The binder covers a surface of a two-component system response regulator where a largely hydrophobic helix leads through a short loop into a β-strand, with a second helix alongside. The binder is a nanobody (VHH), and residues are numbered sequentially along each chain rather than by an antibody scheme. All structures and binding effects described here are computed and have yet to be tested by experiment.

Target sequence: MSDSTAIVHLIDDDAAILKALKRLLITVGHRVEAHQSAESFLERHDRNAPGCAIVDLGLPGMNGLDVQDILAAEHAQCPVIFLTGQADVPATVRAMKAGAVDFLTKPVDADSLLAAVSKALEIDAQARQANARRYTAERRLASLTPREREVFRCVVAGRLNKQIAAELGTVEKTVKVHRARMMEKMGVRTVADLVRLGSLAGA

Starting nanobody: QVQLQESGGGLVQPGGSLRLSCAASGSWNSNQNVGWYRQAPGKQRELVAAIFPSGRTYYADSVKGRFTISRDNAKNTVYLQMNSLKPEDTAVYYCTATRGLYGALYWGQGTQVTVSS

Here is the predicted structure of the unmutated complex.
Amino acid sequence: MSDSTAIVHLIDDDAAILKALKRLLITVGHRVEAHQSAESFLERHDRNAPGCAIVDLGLPGMNGLDVQDILAAEHAQCPVIFLTGQADVPATVRAMKAGAVDFLTKPVDADSLLAAVSKALEIDAQARQANARRYTAERRLASLTPREREVFRCVVAGRLNKQIAAELGTVEKTVKVHRARMMEKMGVRTVADLVRLGSLAGA
Amino acid sequence: QVQLQESGGGLVQPGGSLRLSCAASGSWNSNQNVGWYRQAPGKQRELVAAIFPSGRTYYADSVKGRFTISRDNAKNTVYLQMNSLKPEDTAVYYCTATRGLYGALYWGQGTQVTVSS
Repeated sequence: MSDSTAIVHLIDDDAAILKALKRLLITVGHRVEAHQSAESFLERHDRNAPGCAIVDLGLPGMNGLDVQDILAAEHAQCPVIFLTGQADVPATVRAMKAGAVDFLTKPVDADSLLAAVSKALEIDAQARQANARRYTAERRLASLTPREREVFRCVVAGRLNKQIAAELGTVEKTVKVHRARMMEKMGVRTVADLVRLGSLAGA
Repeated sequence: QVQLQESGGGLVQPGGSLRLSCAASGSWNSNQNVGWYRQAPGKQRELVAAIFPSGRTYYADSVKGRFTISRDNAKNTVYLQMNSLKPEDTAVYYCTATRGLYGALYWGQGTQVTVSS
């Protein structure tokens, strides 16, 4: 659970709230960066760094929902928890549509906040792991020669080596060689894993 | 890609109960926001209930205490238990879900709920 590189961002224009929440989060072992404005957070945020953001909806200027819209438009990996002095239906609808992890009212219950942060960091870690797997699958698929890619397509379609040889105008021995090299480059031992890896890469 | 299918609607007398179900195909997990909306004839869609990845639930004032949203991840299904139904609850009910951090909102086909004496 604790990724020692993950950063919990706090965005609230109230310095007292920032101080209190920062102290709470640091006490349980989180790395914390506090920001008094949405602009400061967006300027300083490293979209490649693991973490999450706790964002006050009532920020002056650029509000908390605007922050989430910008992060979504940038495809940023930053799960968001909203804080609000008052939950209303329009804000809840927007938060839900934007994929917020949680939507908490002030005054914030410590256990609720810590649970929401833990969930947000879990979501972030899962998303980053999935992206890494997809990137690796895409690179492996791109490393296949044209012939190996033809064999890949046939294998994932469930064809036997004899059938692949007939379709490609070659012999089974040649298909076995290409299949072995393709499986090695894809880093899998079974057809089931090959199909799963191909699906991950969009093939 | 998630596809959503609602069920459980129907005709019921005032004071009665219904349980709506929303089943998902494809990738579904506890990381998605799920909402129930309704649309009565001649009115705009309104959010009735939502459940966040944290497990936090939200209910419109008009249904608080009468409706309960819940999630069964093992069955890949979200429920809306509707008790003490009133004629004002008559509407088409829609299940919605988001895809994590990207915020794409998927809608089901809707299920009719009719409350009449």

In the starting model, CDR2 lies against target V101–F103 and the helix bearing T92 and M96, which the nanobody framework also touches. CDR1 reaches from target M96 to the second helix, and CDR3 lies near target Q77 and K97.

The first candidate, R99→G in CDR3, is predicted to boost binding. Neither residue makes a lasting target contact. Elsewhere, binder L47 gains contact with target T92, while binder Y37 and L105 leave target M96 and K97, respectively. Glycine may let the loop settle differently, an indirect effect. This candidate becomes the current lead.

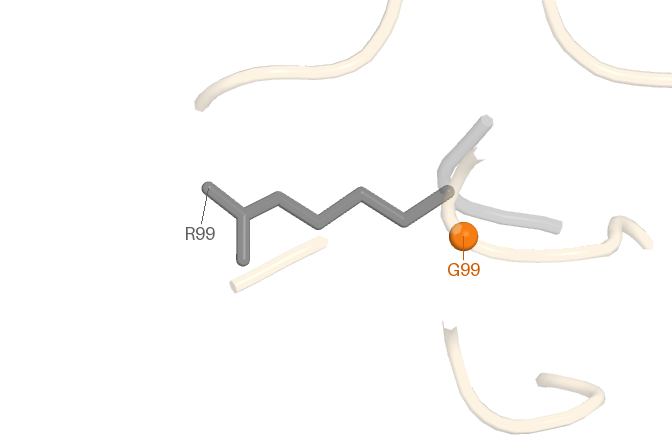
Binder R99→G, with no target residue near enough to draw; close-ups show old side chains in gray, new ones in orange and target residues in blue. Only one of the repeated predictions is pictured each time, with dashes for its possible hydrogen bonds; the text counts only contacts that most of the models share.

With S54→N/Y58→L in CDR2, the modelled interaction gets much weaker. In the lead, S54 hydrogen-bonds to target D102 and the V101 backbone, and Y58 rests on target V89 and T92. The candidate cannot be placed reliably. Asparagine may fit the serine's niche poorly, or leucine may be a poor substitute for the ring.

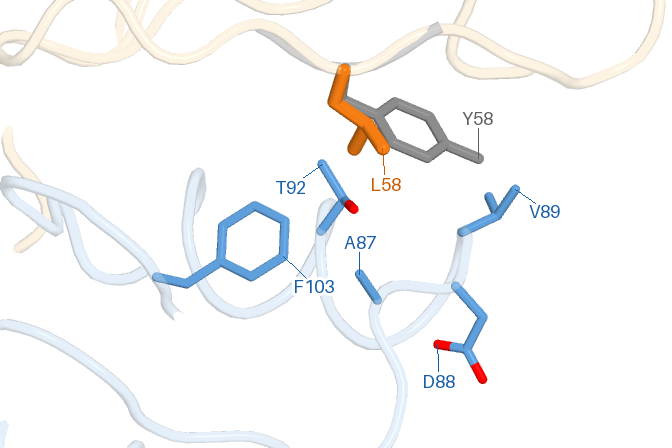
Binder Y58→L, overlaid on the lead's pose, near target V89, T92 and F103.

N31→L/L101→F, spanning CDR1 and CDR3, underperforms by a wide margin in silico. The lead's N31 hydrogen-bonds to target K119 and Q126 and touches I123, while its L101 lies against target Q77, C78 and P79. Leucine cannot make those side-chain hydrogen bonds, and phenylalanine may crowd the target loop, but there is no dependable structure to check either idea.

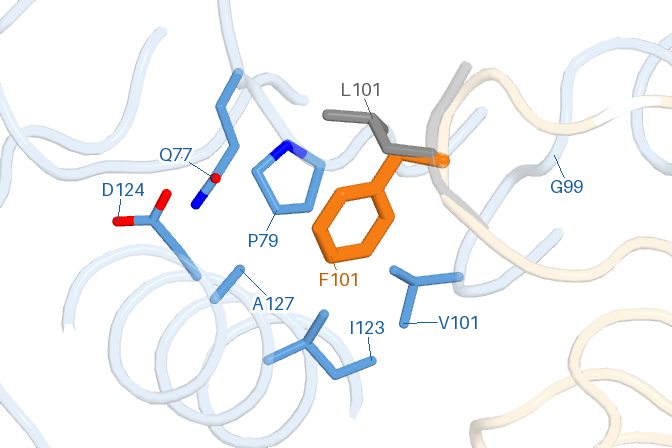
Binder L101→F near target Q77, P79 and I123.

R56→K/L101→F is predicted to be very harmful. In CDR2, R56 forms a salt bridge with target D102 and a hydrogen bond to the F103 backbone. Lysine keeps the charge but may not serve both partners as arginine's broad guanidinium group does. The binding mode is uncertain, and L101→F, present in both this candidate and the previous one, could equally be responsible.

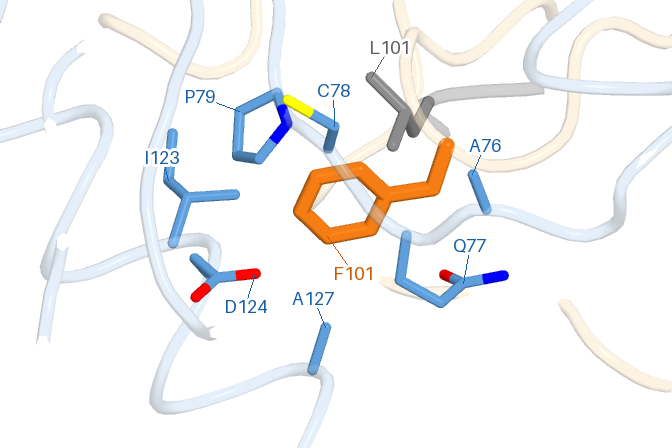
Binder L101→F beside target A76, Q77, C78 and P79.

N31→D alone is predicted to diminish binding sharply. An acid near target K119 looks attractive, yet no convincing complex emerges. Aspartate has nearly the shape of asparagine, so this CDR1 site near target I123 and Q126 may need a hydrogen-bond donor or tolerate negative charge poorly.

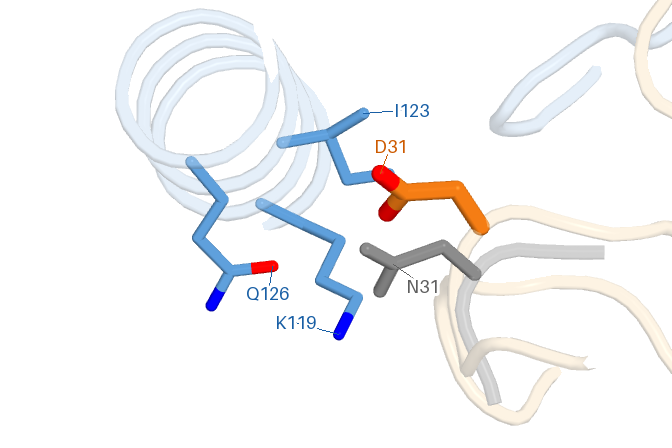
Binder N31→D, overlaid on the lead's pose, with target K119, I123 and Q126.

Y58→K in CDR2 greatly underperforms the current lead in silico. The ring that covers target V89 and T92 gives way to a flexible, charged chain, and the nanobody's placement becomes uncertain. Lysine probably replaces the ring's flat packing surface poorly.

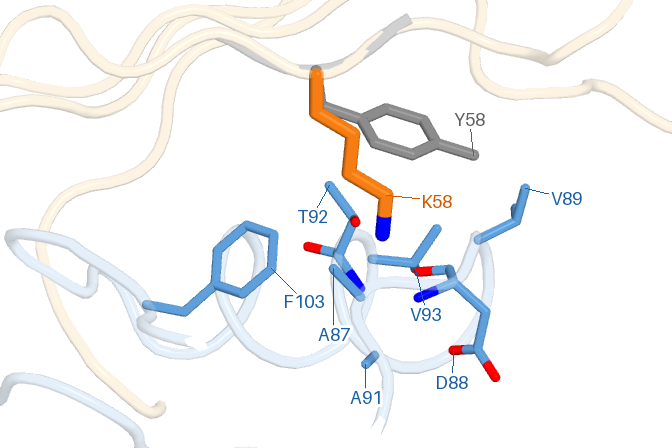
Binder Y58→K, overlaid on the lead's pose, near target D88, V89 and T92.

T98→I, at the base of CDR3, makes the modelled interaction weaker. Threonine hydrogen-bonds to the backbone of target M96, whereas isoleucine only leans against M96 and K97. Binder Y37 regains target M96, and binder L47 loses target T92. The added nonpolar contact apparently does not repay the lost hydrogen bond and the accompanying shift.

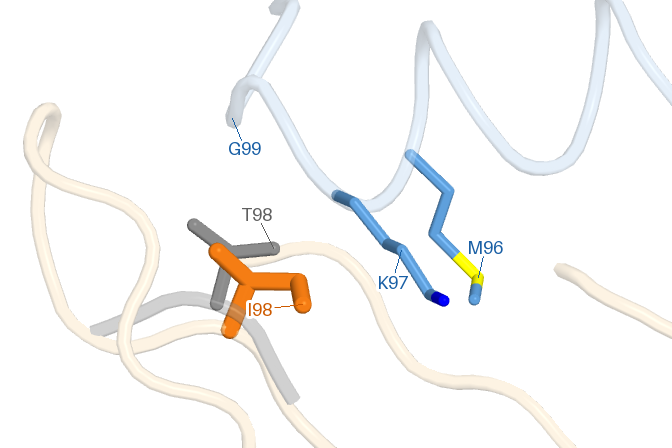
Binder T98→I beside target M96, K97 and G99.

For N33→I/F52→L, in CDR1 and CDR2, the predicted effect is severely harmful. The lead's N33 hydrogen-bonds to the backbone of target M96 and A100, and its F52 sits between helix and strand, touching target T92, A95, M96 and A100–F103. Removing both the amide and the ring leaves no reliable placement, plausibly because both belong to the core of the interface.

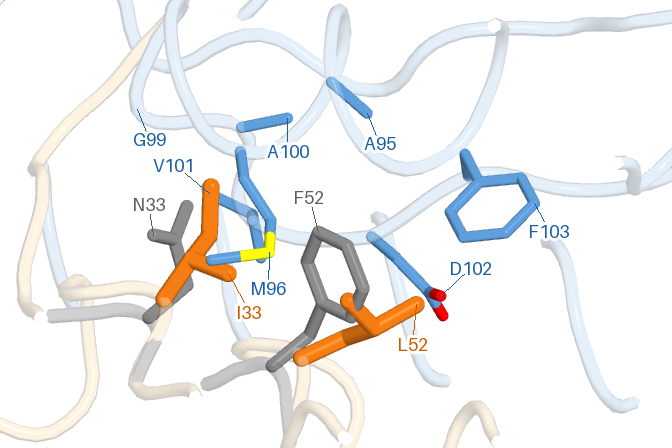
Binder N33→I/F52→L, overlaid on the lead's pose, with target A95, M96, A100 and F103.

N31→I/Y102→L, in CDR1 and CDR3, is predicted to diminish binding greatly. Isoleucine cannot reproduce the amide's bonds to target K119 and Q126, and leucine replaces a ring that rests on target A72 and Q77. The new contacts are unresolved. The result fits a preference for asparagine at binder position 31, although Y102→L may contribute.

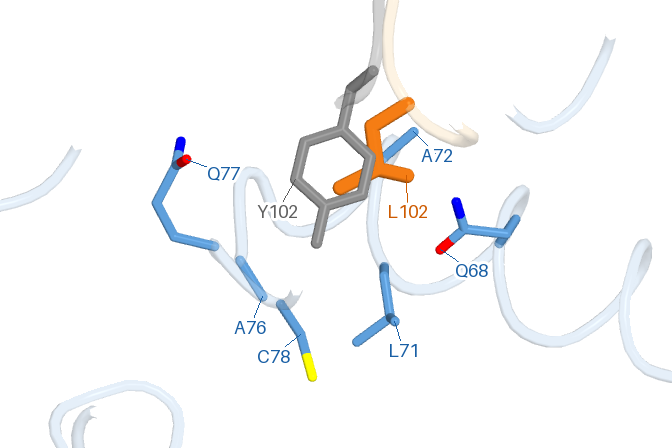
Binder Y102→L, overlaid on the lead's pose, near target A72, A76 and Q77.

N29→S/Y58→F outperforms the current lead in silico. CDR1 position 29 has no persistent target contact before or after. In CDR2, F58 keeps the tyrosine's contacts with target V89 and T92 and adds D88, suggesting that the ring is useful and the hydroxyl dispensable. Neither change is tested alone, and both are carried forward.

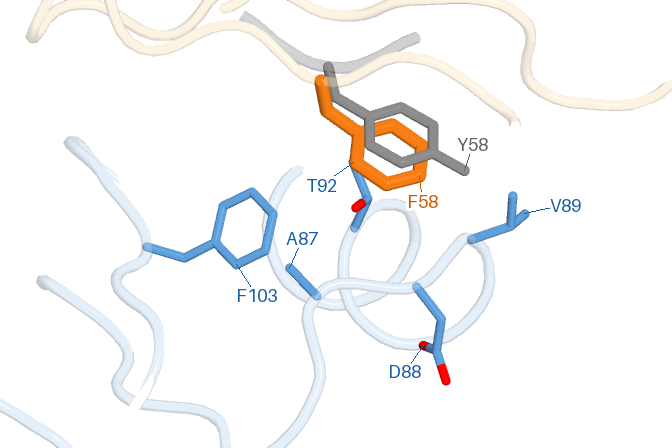
Binder Y58→F with target D88, V89 and T92.

S30→G/G35→A, in CDR1, is predicted to be harmless but brings no clear gain. Glycine gives up a glancing contact with target K119, and position 35 only grazes target M96 with or without the methyl group. Binder L47 trades target M96 for V89. Such marginal contacts seem to matter little, and the lead stays as it is.

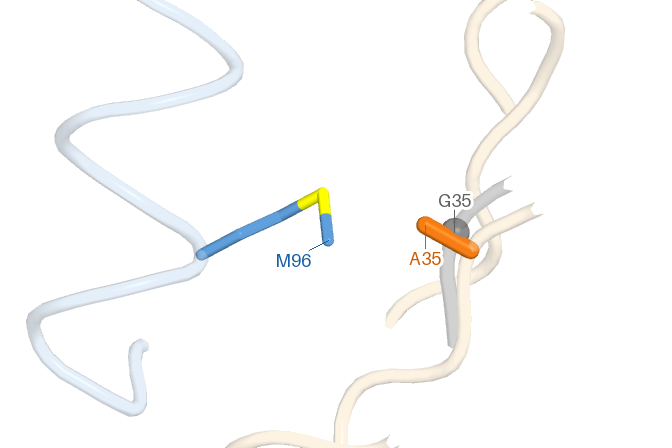
Binder G35→A beside target M96.

With R56→T/F58→R in CDR2, the modelled interaction is about as strong as before. T56 replaces the salt bridge to target D102 with a hydrogen bond. R58 lies against target A87, T92 and F103 and takes over the F103 backbone bond previously made by binder R56. This apparent compensation may explain why arginine is tolerated here when lysine alone is not. The pair is not adopted.

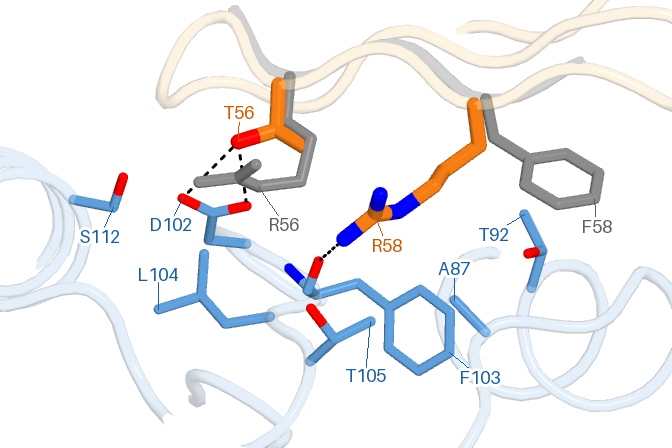
Binder R56→T/F58→R with target A87, T92, D102 and F103.

Y102→Q/G103→E in CDR3 is predicted to be helpful. The lead's Y102 touches target A72 and hydrogen-bonds to the A76 backbone, whereas Q102 only brushes target K97 and G99. Binder position 103 has no stable contact in either form. These contacts do not explain the improvement. Both changes enter the current lead.

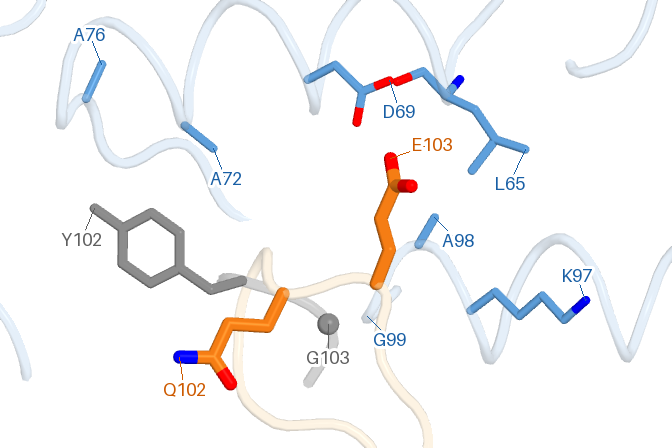
Binder Y102→Q/G103→E near target A72, A76, K97 and G99.

Q32→Y/L101→Q performs on a par with the lead in silico. CDR1 position 32 engages the target in neither form. In CDR3, glutamine exchanges the leucine's contact with target Q77 for packing against Q68 and A72 and hydrogen bonds to Q68 and the C78 backbone. Binder T98 meanwhile loses its bond to target M96, perhaps offsetting these gains. Neither change is kept.

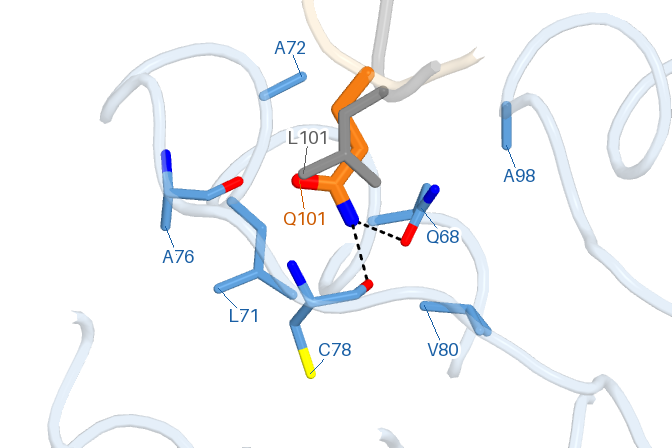
Binder L101→Q with target Q68, A72 and C78.

F52→L, on its own in CDR2, makes the modelled interaction far weaker. Phenylalanine spans target T92, A95, M96 and A100–F103, but leucine reaches only D102. Binder F58 also loses target D88, while binder N33 picks up target G99. Hydrophobicity alone appears insufficient, with the pocket favoring the size and flatness of the ring. The lead keeps F52.

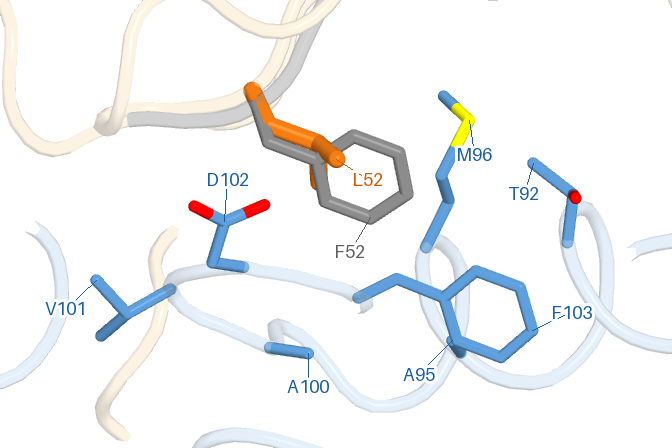
Binder F52→L among target T92, A95, M96 and A100–F103.

The best design overall carries N29→S/Y58→F/R99→G/Y102→Q/G103→E. It far outperforms the starting nanobody in silico, and its interface is predicted with moderate confidence.

Final nanobody: QVQLQESGGGLVQPGGSLRLSCAASGSWSSNQNVGWYRQAPGKQRELVAAIFPSGRTFYADSVKGRFTISRDNAKNTVYLQMNSLKPEDTAVYYCTATGGLQEALYWGQGTQVTVSS

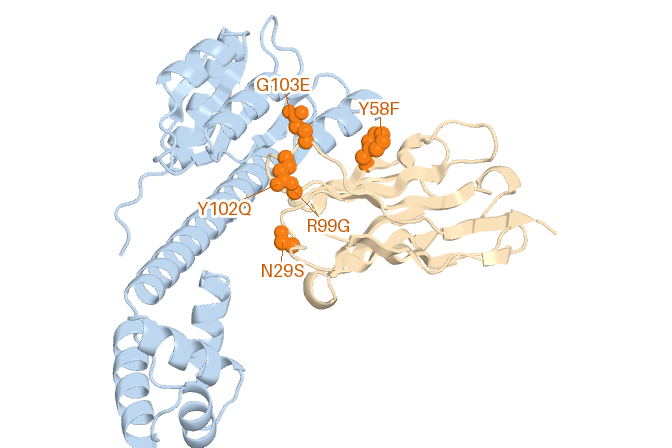
The final complex, with the target in pale blue, the binder in pale orange and side chains that differ from the start as orange spheres.

The predictions favor a binder that covers the target's V89–M96 helix with nonpolar side chains and meets the adjoining loop and strand with hydrogen bonds. The aromatic F52 fills the space between helix and strand, while F58, L47 and A50 cover the helix. Around them, the small S54 pairs with target V101 and D102, N33 and T98 bond to the target backbone around M96, and R56 engages target D102 and F103. Arginine at binder position 58 with threonine at 56 is a comparable alternative. The neutral amide N31 is preferred, although in the final model it retains only its contact with target I123. In CDR3, glycine at 99 and the Q102/E103 pair are favored despite little direct contact.

The predictions argue most directly against leucine at binder position 52, aspartate at 31, lysine at 58 and, less strongly, isoleucine at 98. Hydrophobic replacements for N31 or N33, along with S54→N, R56→K, Y58→L, L101→F and Y102→L, also warrant caution, though each appears only alongside another change.